# Fitting a minibinder to a surface of helix and strand

How does a small protein get a grip on a surface where greasy side chains, charges and backbone polar groups lie close together? Our site has a helix bearing methionine, leucine and lysines, next to strands that mix hydrophobic and polar residues. Burying carbon generally pays, but any polar group stripped of its water needs a new partner.

The target is probable inactive acireductone dioxygenase 1 from Rhabditida, and the binder is a 65-residue minibinder. Every structure and binding effect we discuss is computed, and none is measured.

Here is the target: MQIWHMEPFPCGDRRLPHHVFPPKKITTTQLGQLAGVQYYKVDLDDTASMKKRLSAVKTEKNVTFTDMFTVSETMLEFDDKMEQFYEPQVQKEDVISLVVEGTCYYDVEPEDDSWIRVQVEKGDLIVIPKGLSHRFTTTPQNFVKIQRFFSRKVEGNQG

And here is our starting binder: LSSSELLERLYELIRERGYEARIEGDHIIAVGDNLMNALNEIEKYEGIPIVLPVIDGKYIIFIDD

Co-folded model of the target and the binder:
Amino acid sequence: MQIWHMEPFPCGDRRLPHHVFPPKKITTTQLGQLAGVQYYKVDLDDTASMKKRLSAVKTEKNVTFTDMFTVSETMLEFDDKMEQFYEPQVQKEDVISLVVEGTCYYDVEPEDDSWIRVQVEKGDLIVIPKGLSHRFTTTPQNFVKIQRFFSRKVEGNQG
Amino acid sequence: LSSSELLERLYELIRERGYEARIEGDHIIAVGDNLMNALNEIEKYEGIPIVLPVIDGKYIIFIDD
């Protein structure tokens, strides 16, 4: 997982890095301090380690269901959807994403018009806290598979 | 139910929904991108803990203990 401050007025393709010049790396600890974003490395090649990590996340975040979010050039209405994904948004629940294949960008906005770009790669689990403005895009390869985890959903009665 | 009994039951439910699956020791290996919806339905109604690692469209599914 790589993390940087975005340049203030990015031009051109949103899927380019758009880092400030000279590049300034942000650590995962700094990302947590600046934005409240959490990070977990999941070793997808070590089944026992993966089970332990995902079981702990499921308990800690009260995960009640999951889905698979896939972005590829073959998806219906790709260009329109890519624009839609890049619209800044705020969620009522934590955004919990594990990249299982490919690469994406999650941008977070802890201060107005001040974006931090997070490159999320295979085996990276990111937690974007509820209430934090964020947006999504891919790299120029236009491909990522993300297992998403959702906490308590109000589908039935209160608990 | 024991963990092995829960695993067998989960395997049967996955197969009944038409997914390719096999039991390997303490986990199930299953195939299908739409499998997540089936697993969510099973977990919601059966209360079976599920851990979902995915590589190459394969799911490795455990009883969460």

Each mutant is made from the best design so far, which we call the parent, and is compared with it.

## I50R

For the I50R mutant, predicted affinity falls relative to the parent. Binder position 50, on strand 3, makes a backbone hydrogen bond to target K58 with either side chain, so the contacts don't explain the loss. Perhaps a positive charge is unwelcome near that lysine. We keep isoleucine.

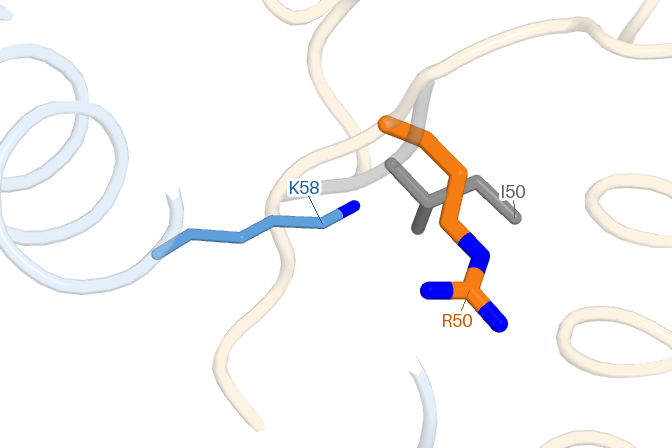
I50R beside target K58, with the old side chain in gray, the new one in orange and the target in blue. The close-ups each come from a single predicted structure, whose polar contacts are dashed; the text counts only contacts that most of the models share.

## M36Y

If M36Y is introduced, the predicted verdict for binding is little change. The methionine, on binder helix 2, rests against target T66, and tyrosine also reaches D67 and M68. The pose shifts, bringing binder P53 against target V100 but breaking the salt bridge from binder D65 to target K51. Gains and losses may cancel, and the parent stays.

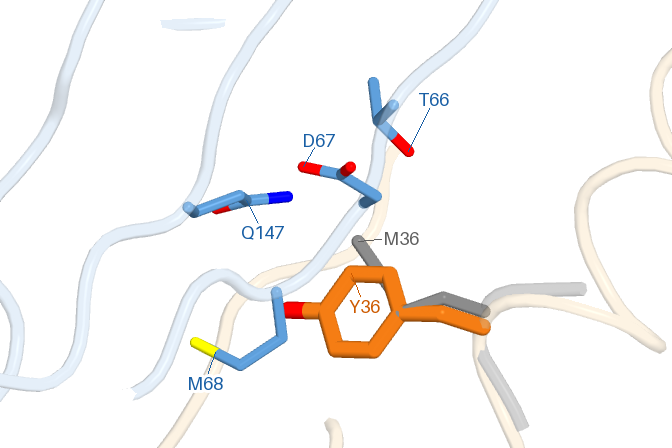
M36Y with target T66, D67, M68 and Q147.

## S2K/N40I/V51F

A note on S2K/N40I/V51F: computed binding goes down. In the parent, binder N40 lies against target F65 and hydrogen-bonds to the T66 backbone, binder V51 touches target K51 and L54, and binder S2 has no lasting contact. The mutant cannot be placed reliably on the target. A lost hydrogen bond or crowding could be responsible, but we cannot separate them.

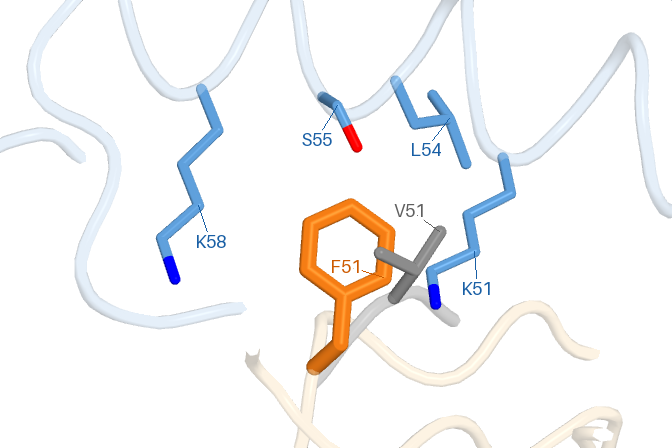
V51F with target K51, L54, S55 and K58.

## I50E/V54S/I60R

The modelled interaction made by I50E/V54S/I60R loses a great deal of strength against the parent, and no dependable pose emerges. Before the edits, binder I50 has its backbone bond to target K58, binder V54 grazes target Q147, and binder I60 grazes target T47 and M50. Making these hydrophobic strand residues polar or charged might disturb the binder's own fold as well as the interface.

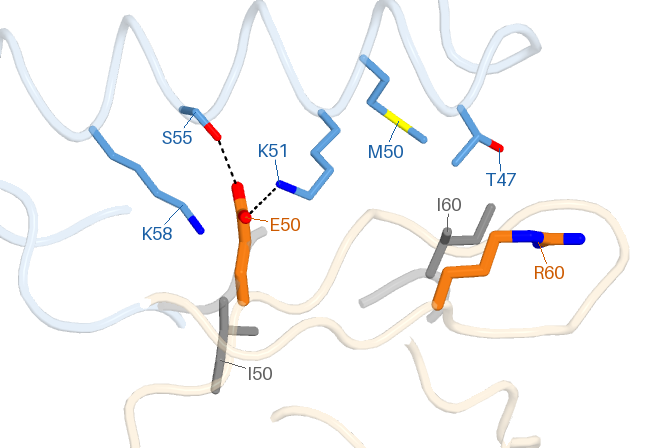
I50E and I60R with target T47, M50, K51, S55 and K58.

## N40D/L52V

The predicted effect of N40D/L52V on binding is positive. Binder position 40 stays against target F65, though here it loses its bond to the T66 backbone. On strand 3, where L52 only brushes target L54 and Q147, V52 makes a backbone hydrogen bond to Q147.

The pose shifts too. Binder V54 gains its own backbone bond to target Q147, while binder P53 and I55 settle against target L54 and M50, respectively. Valine favors extended backbones and may help align the strand, although neither edit is tested alone. Both go forward in our new parent.

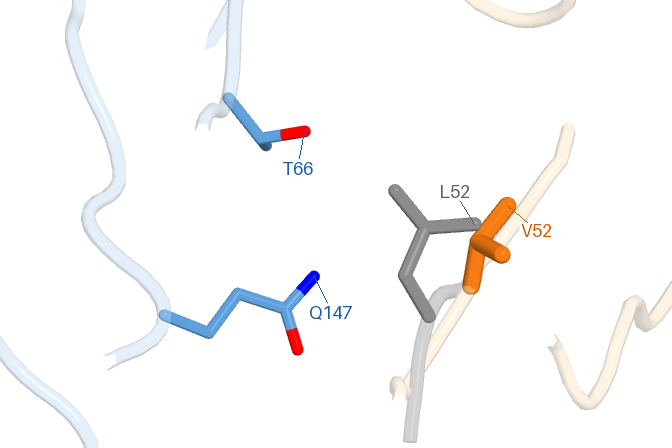
L52V with target T66 and Q147.

## N37I

For N37I, expected affinity stays about level with the parent. N37, on binder helix 2, only skims target F65, and isoleucine finds no steady partner. The position seems peripheral, and we keep asparagine.

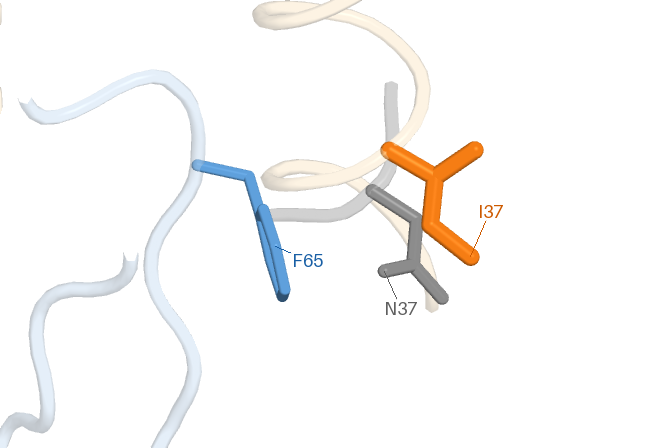
N37I beside target F65.

## F62G

If we introduce F62G, the computed verdict is severe impairment. The ring on binder strand 4 lies against T47 and K51 of the target helix, and with glycine no convincing complex appears. Removing the side chain probably costs that packing, and glycine may also loosen the strand.

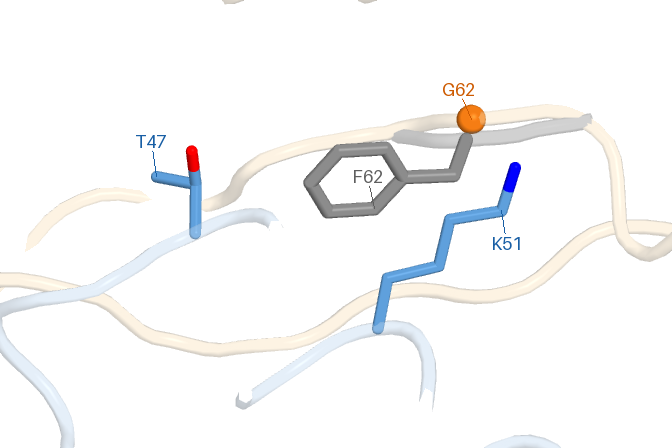
F62G, laid onto the parent's pose, with target T47 and K51.

## D65Y

Next, D65Y: predicted binding goes down. The binder's last residue forms a salt bridge with target K51, whereas tyrosine hardly reaches that lysine. A passing aromatic contact appears to be a poor exchange for a charge pair.

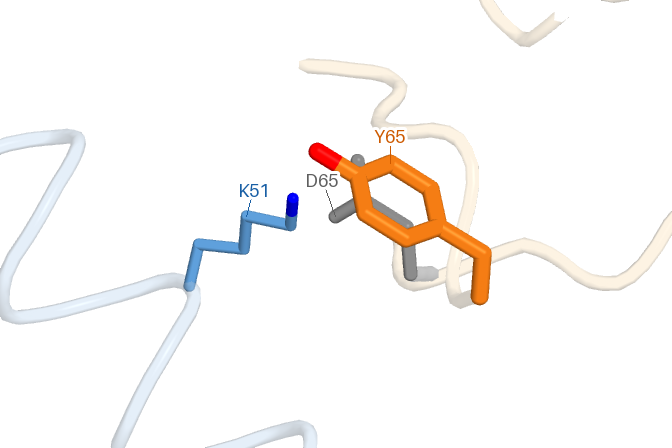
D65Y beside target K51.

## V54L

The interaction made by V54L is predicted to be far weaker than the parent's. Binder V54 nestles against target M68 and makes a backbone bond to target Q147, while the leucine mutant has no trustworthy pose. Leucine is just as much a hydrocarbon, but it is longer and branches farther out, so shape is the likely problem.

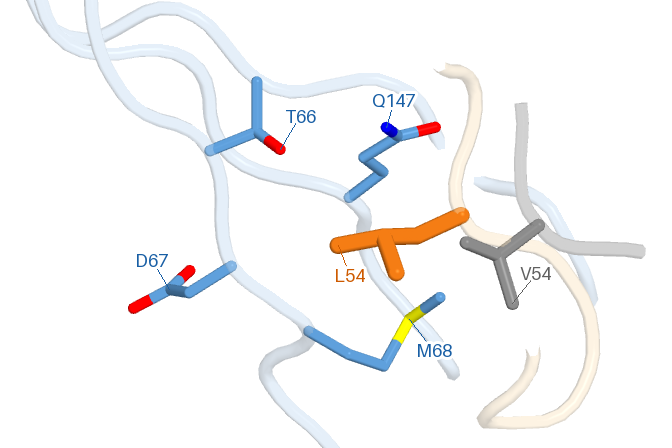
V54L with target T66, D67, M68 and Q147.

## D56P/I63V/D65T

The effect of D56P/I63V/D65T on modelled binding is strongly negative. Binder D56 sits in a loop near target E101, so removing its charge could relieve repulsion. But proline constrains the backbone, threonine cannot replace binder D65's salt bridge to target K51, and binder I63 has a backbone bond to that same lysine. With the mutant's placement uncertain, we cannot single out a cause.

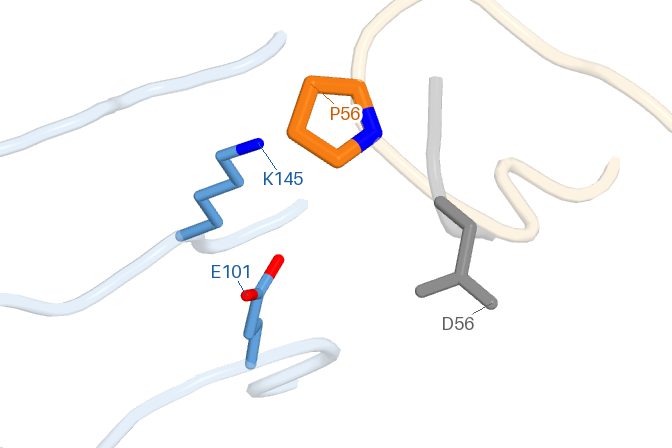
D56P, laid onto the parent's pose, with target E101 and K145.

## V52N

For V52N, predicted affinity rises relative to the parent. The backbone bond to target Q147 persists, and the new contacts appear elsewhere, as binder M36 comes against target D67, M68 and Q147. A small amide may suit the neighborhood of a glutamine and let helix 2 settle closer, though that is an inference. This mutant becomes the parent.

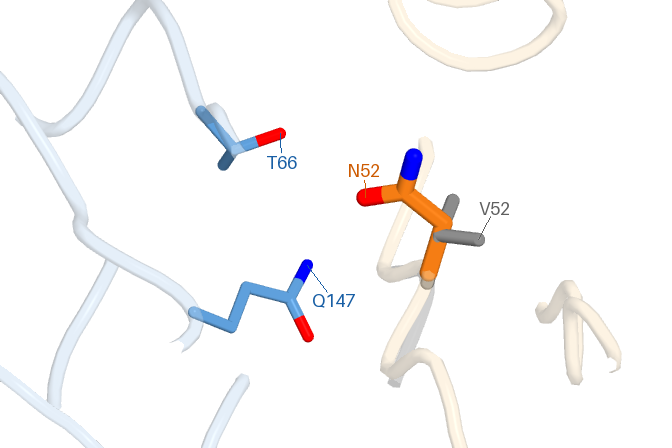
V52N with target T66 and Q147.

## P53V

If P53V is introduced, the verdict for computed binding is improvement. Proline and valine both touch target M50 and L54, but their surroundings adjust. Binder N52 adds a further hydrogen bond to target Q147, binder H27 meets target T47, and binder I60 meets target M50, while binder I55 leaves target V100.

Proline lacks a backbone NH and fits poorly into a regular strand. Valine plausibly relaxes strand 3 while preserving its hydrophobic face. We carry it forward.

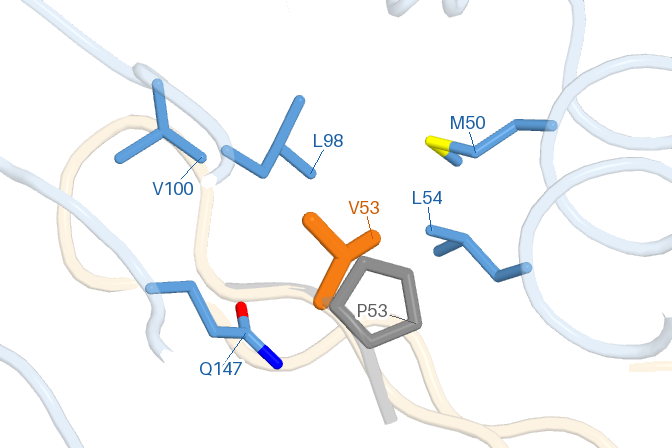
P53V with target M50, L54, L98, V100 and Q147.

## H27Q/M36R/N52F

Now H27Q/M36R/N52F: expected binding goes down sharply. Binder Q27 and R36 add hydrogen bonds to target T47 and T66, respectively, and binder D26 gains a salt bridge to target K51. However, binder F52 retains only the backbone bond to target Q147. Binder position 36 loses touch with that glutamine, although V53 now reaches it, and binder D40 loses the bond to the target T66 backbone that it has regained in the parent. New polar contacts, it seems, need not repay what they displace.

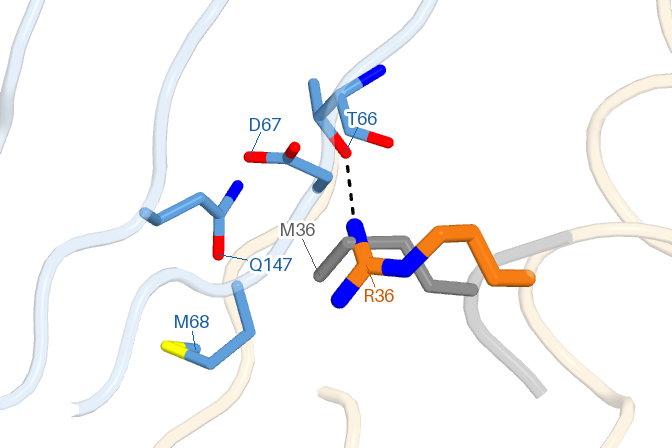
M36R with target T66, D67, M68 and Q147.

## H27Y/D40H/Y59F

The modelled interaction made by H27Y/D40H/Y59F gains strength over the parent. Binder H40 keeps the contact with target F65 and the bond to the T66 backbone, and now also leans on T66. Histidine offers a flat ring together with hydrogen bonding, which may suit this spot.

On binder strand 2, Y27 takes over the contact with target T47. Binder position 59 still has no steady target contact, and binder M36 slips away from target Q147. No single edit can claim the gain, and all three enter the parent.

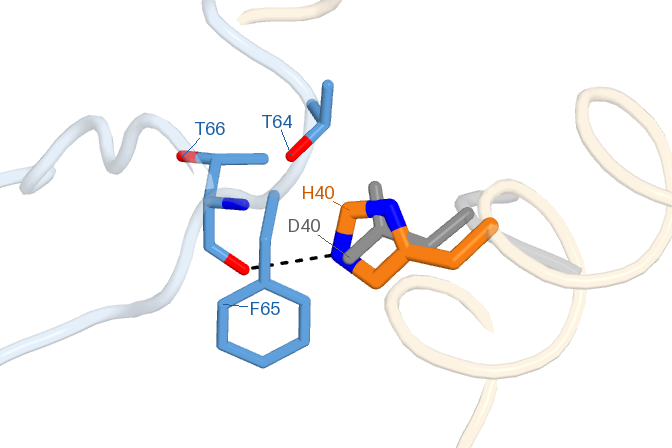
D40H with target T64, F65 and T66.

## V51S/I60Y

The computed effect of V51S/I60Y on binding is negative. Binder V51 presses on target L54 and S55, which serine only grazes. Binder Y60 adds target T47 to its contact with M50, binder F62 reaches target L54, and binder D26 pairs with target K51, but binder I63 loses its backbone bond to that lysine. Uncovering the target helix at binder position 51 may outweigh the gains, though the tyrosine could also contribute.

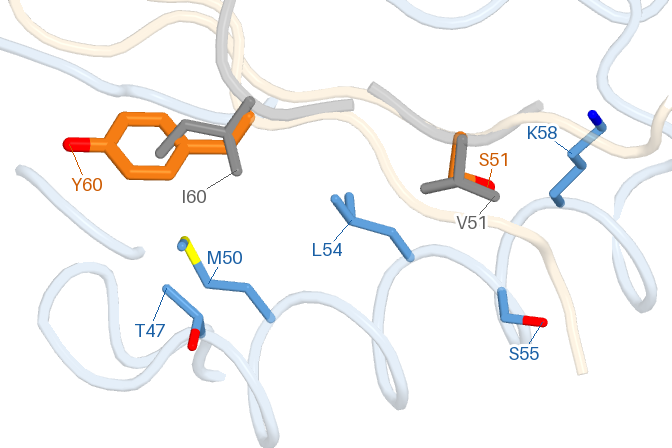
V51S and I60Y with target T47, M50, L54, S55 and K58.

## Y27Q/D56I/F62R

For Y27Q/D56I/F62R, predicted affinity falls far below the parent's, and the pose is unresolved. In the parent, binder Y27 touches target T47, and binder F62 covers target T47, M50 and K51. Arginine would bring positive charge to a methionine and a lysine. That is a plausible liability, and the combination hides whatever binder D56I does near target E101.

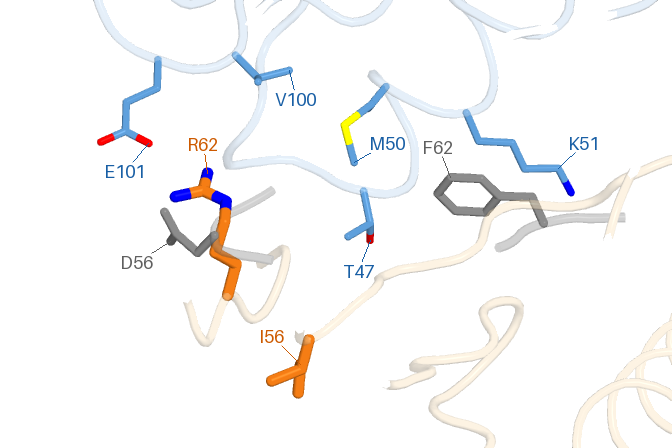
F62R and D56I, laid onto the parent's pose, with target T47, M50, K51, V100 and E101.

## F62Q

If F62Q is introduced, the predicted verdict is impairment. Glutamine still touches target T47 and K51, and even hydrogen-bonds to the T47 backbone, but it gives up M50. Binder V53 and I55 also lose target L54 and M50, respectively, and binder N52 loses its extra bond to target Q147. Together with the glycine result, this suggests that the ring's hydrophobic bulk supports the neighboring interface.

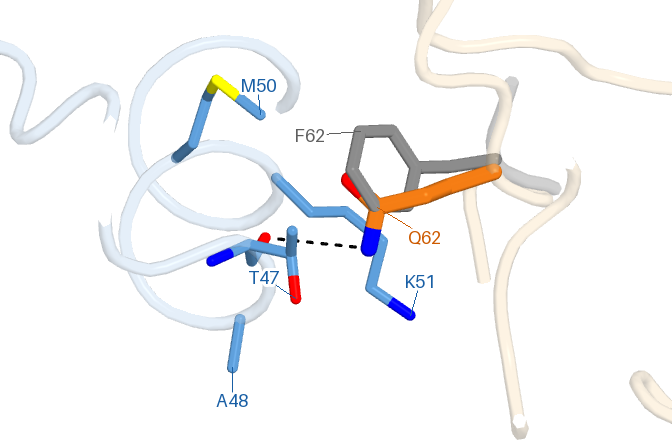
F62Q with target T47, A48, M50 and K51.

## H40Y/E43Y/N52T

The interaction made by H40Y/E43Y/N52T is expected to lose strength against the parent. Binder Y40 keeps target F65 but loses both packing and hydrogen bonding at T66. Binder position 43 trades a salt bridge with target K58 for a faint touch on T64, and binder T52 keeps only the backbone bond to target Q147. Each edit removes a polar interaction, so any of them could contribute. The parent stands.

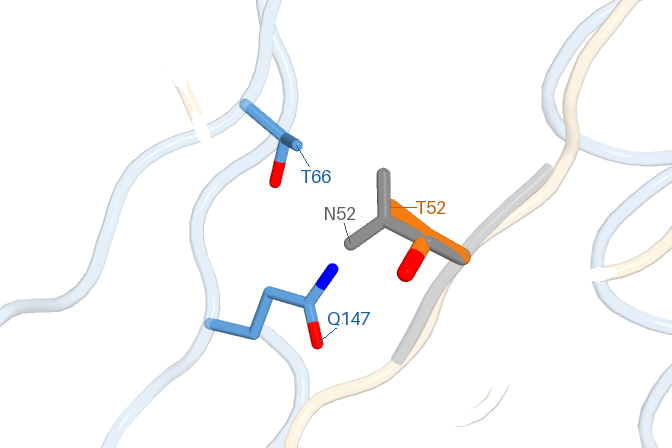
N52T with target T66 and Q147.

## H27Y/N40H/L52N/P53V/Y59F in the complex

Our best design is the one produced by H27Y/D40H/Y59F, which differs from the start by H27Y/N40H/L52N/P53V/Y59F. It is predicted to bind far better than the starting binder, with a confidently modelled interface.

Here is its sequence: LSSSELLERLYELIRERGYEARIEGDYIIAVGDNLMNALHEIEKYEGIPIVNVVIDGKFIIFIDD

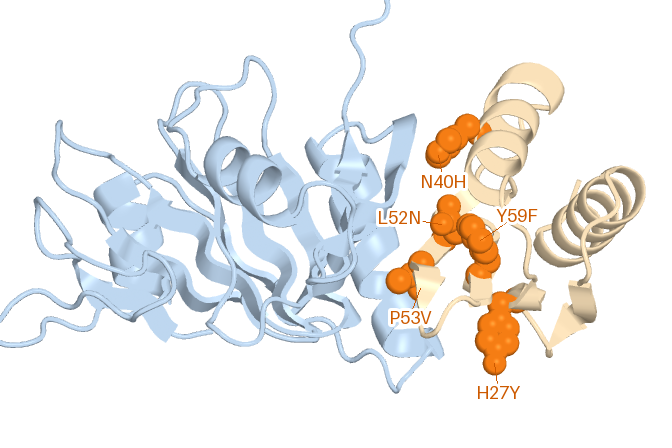
The whole final complex, with the target in pale blue, the binder in pale orange and the side chains that differ from the start as orange spheres.

So what does this target want? The predictions favor a regular binder strand 3, making backbone bonds from I50 to target K58 and from positions 52 and 54 to target Q147. Along that strand, they prefer asparagine at 52 and compact valines at 51, 53 and 54. Binder V51, V53, I55, I60 and the ring of F62 cover the target helix around M50 and L54, with binder Y27 beside target T47.

On binder helix 2, the favored design lays methionine 36 across target T66 to M68, and uses histidine 40 both to pack and to bond with the T66 backbone. Binder acids at 43 and 65 answer target K58 and K51, and binder D64 bonds to target S55.

The predictions argue against proline at binder position 53, leucine at 54, arginine at 50, and losing the ring at 62 or the acid at 65. More tentatively, since these edits come with others, they disfavor serine or phenylalanine at 51 and a bulky ring at 52. Above all, they favor a well-seated strand with snug hydrophobic cover over extra polar contacts gained at its expense.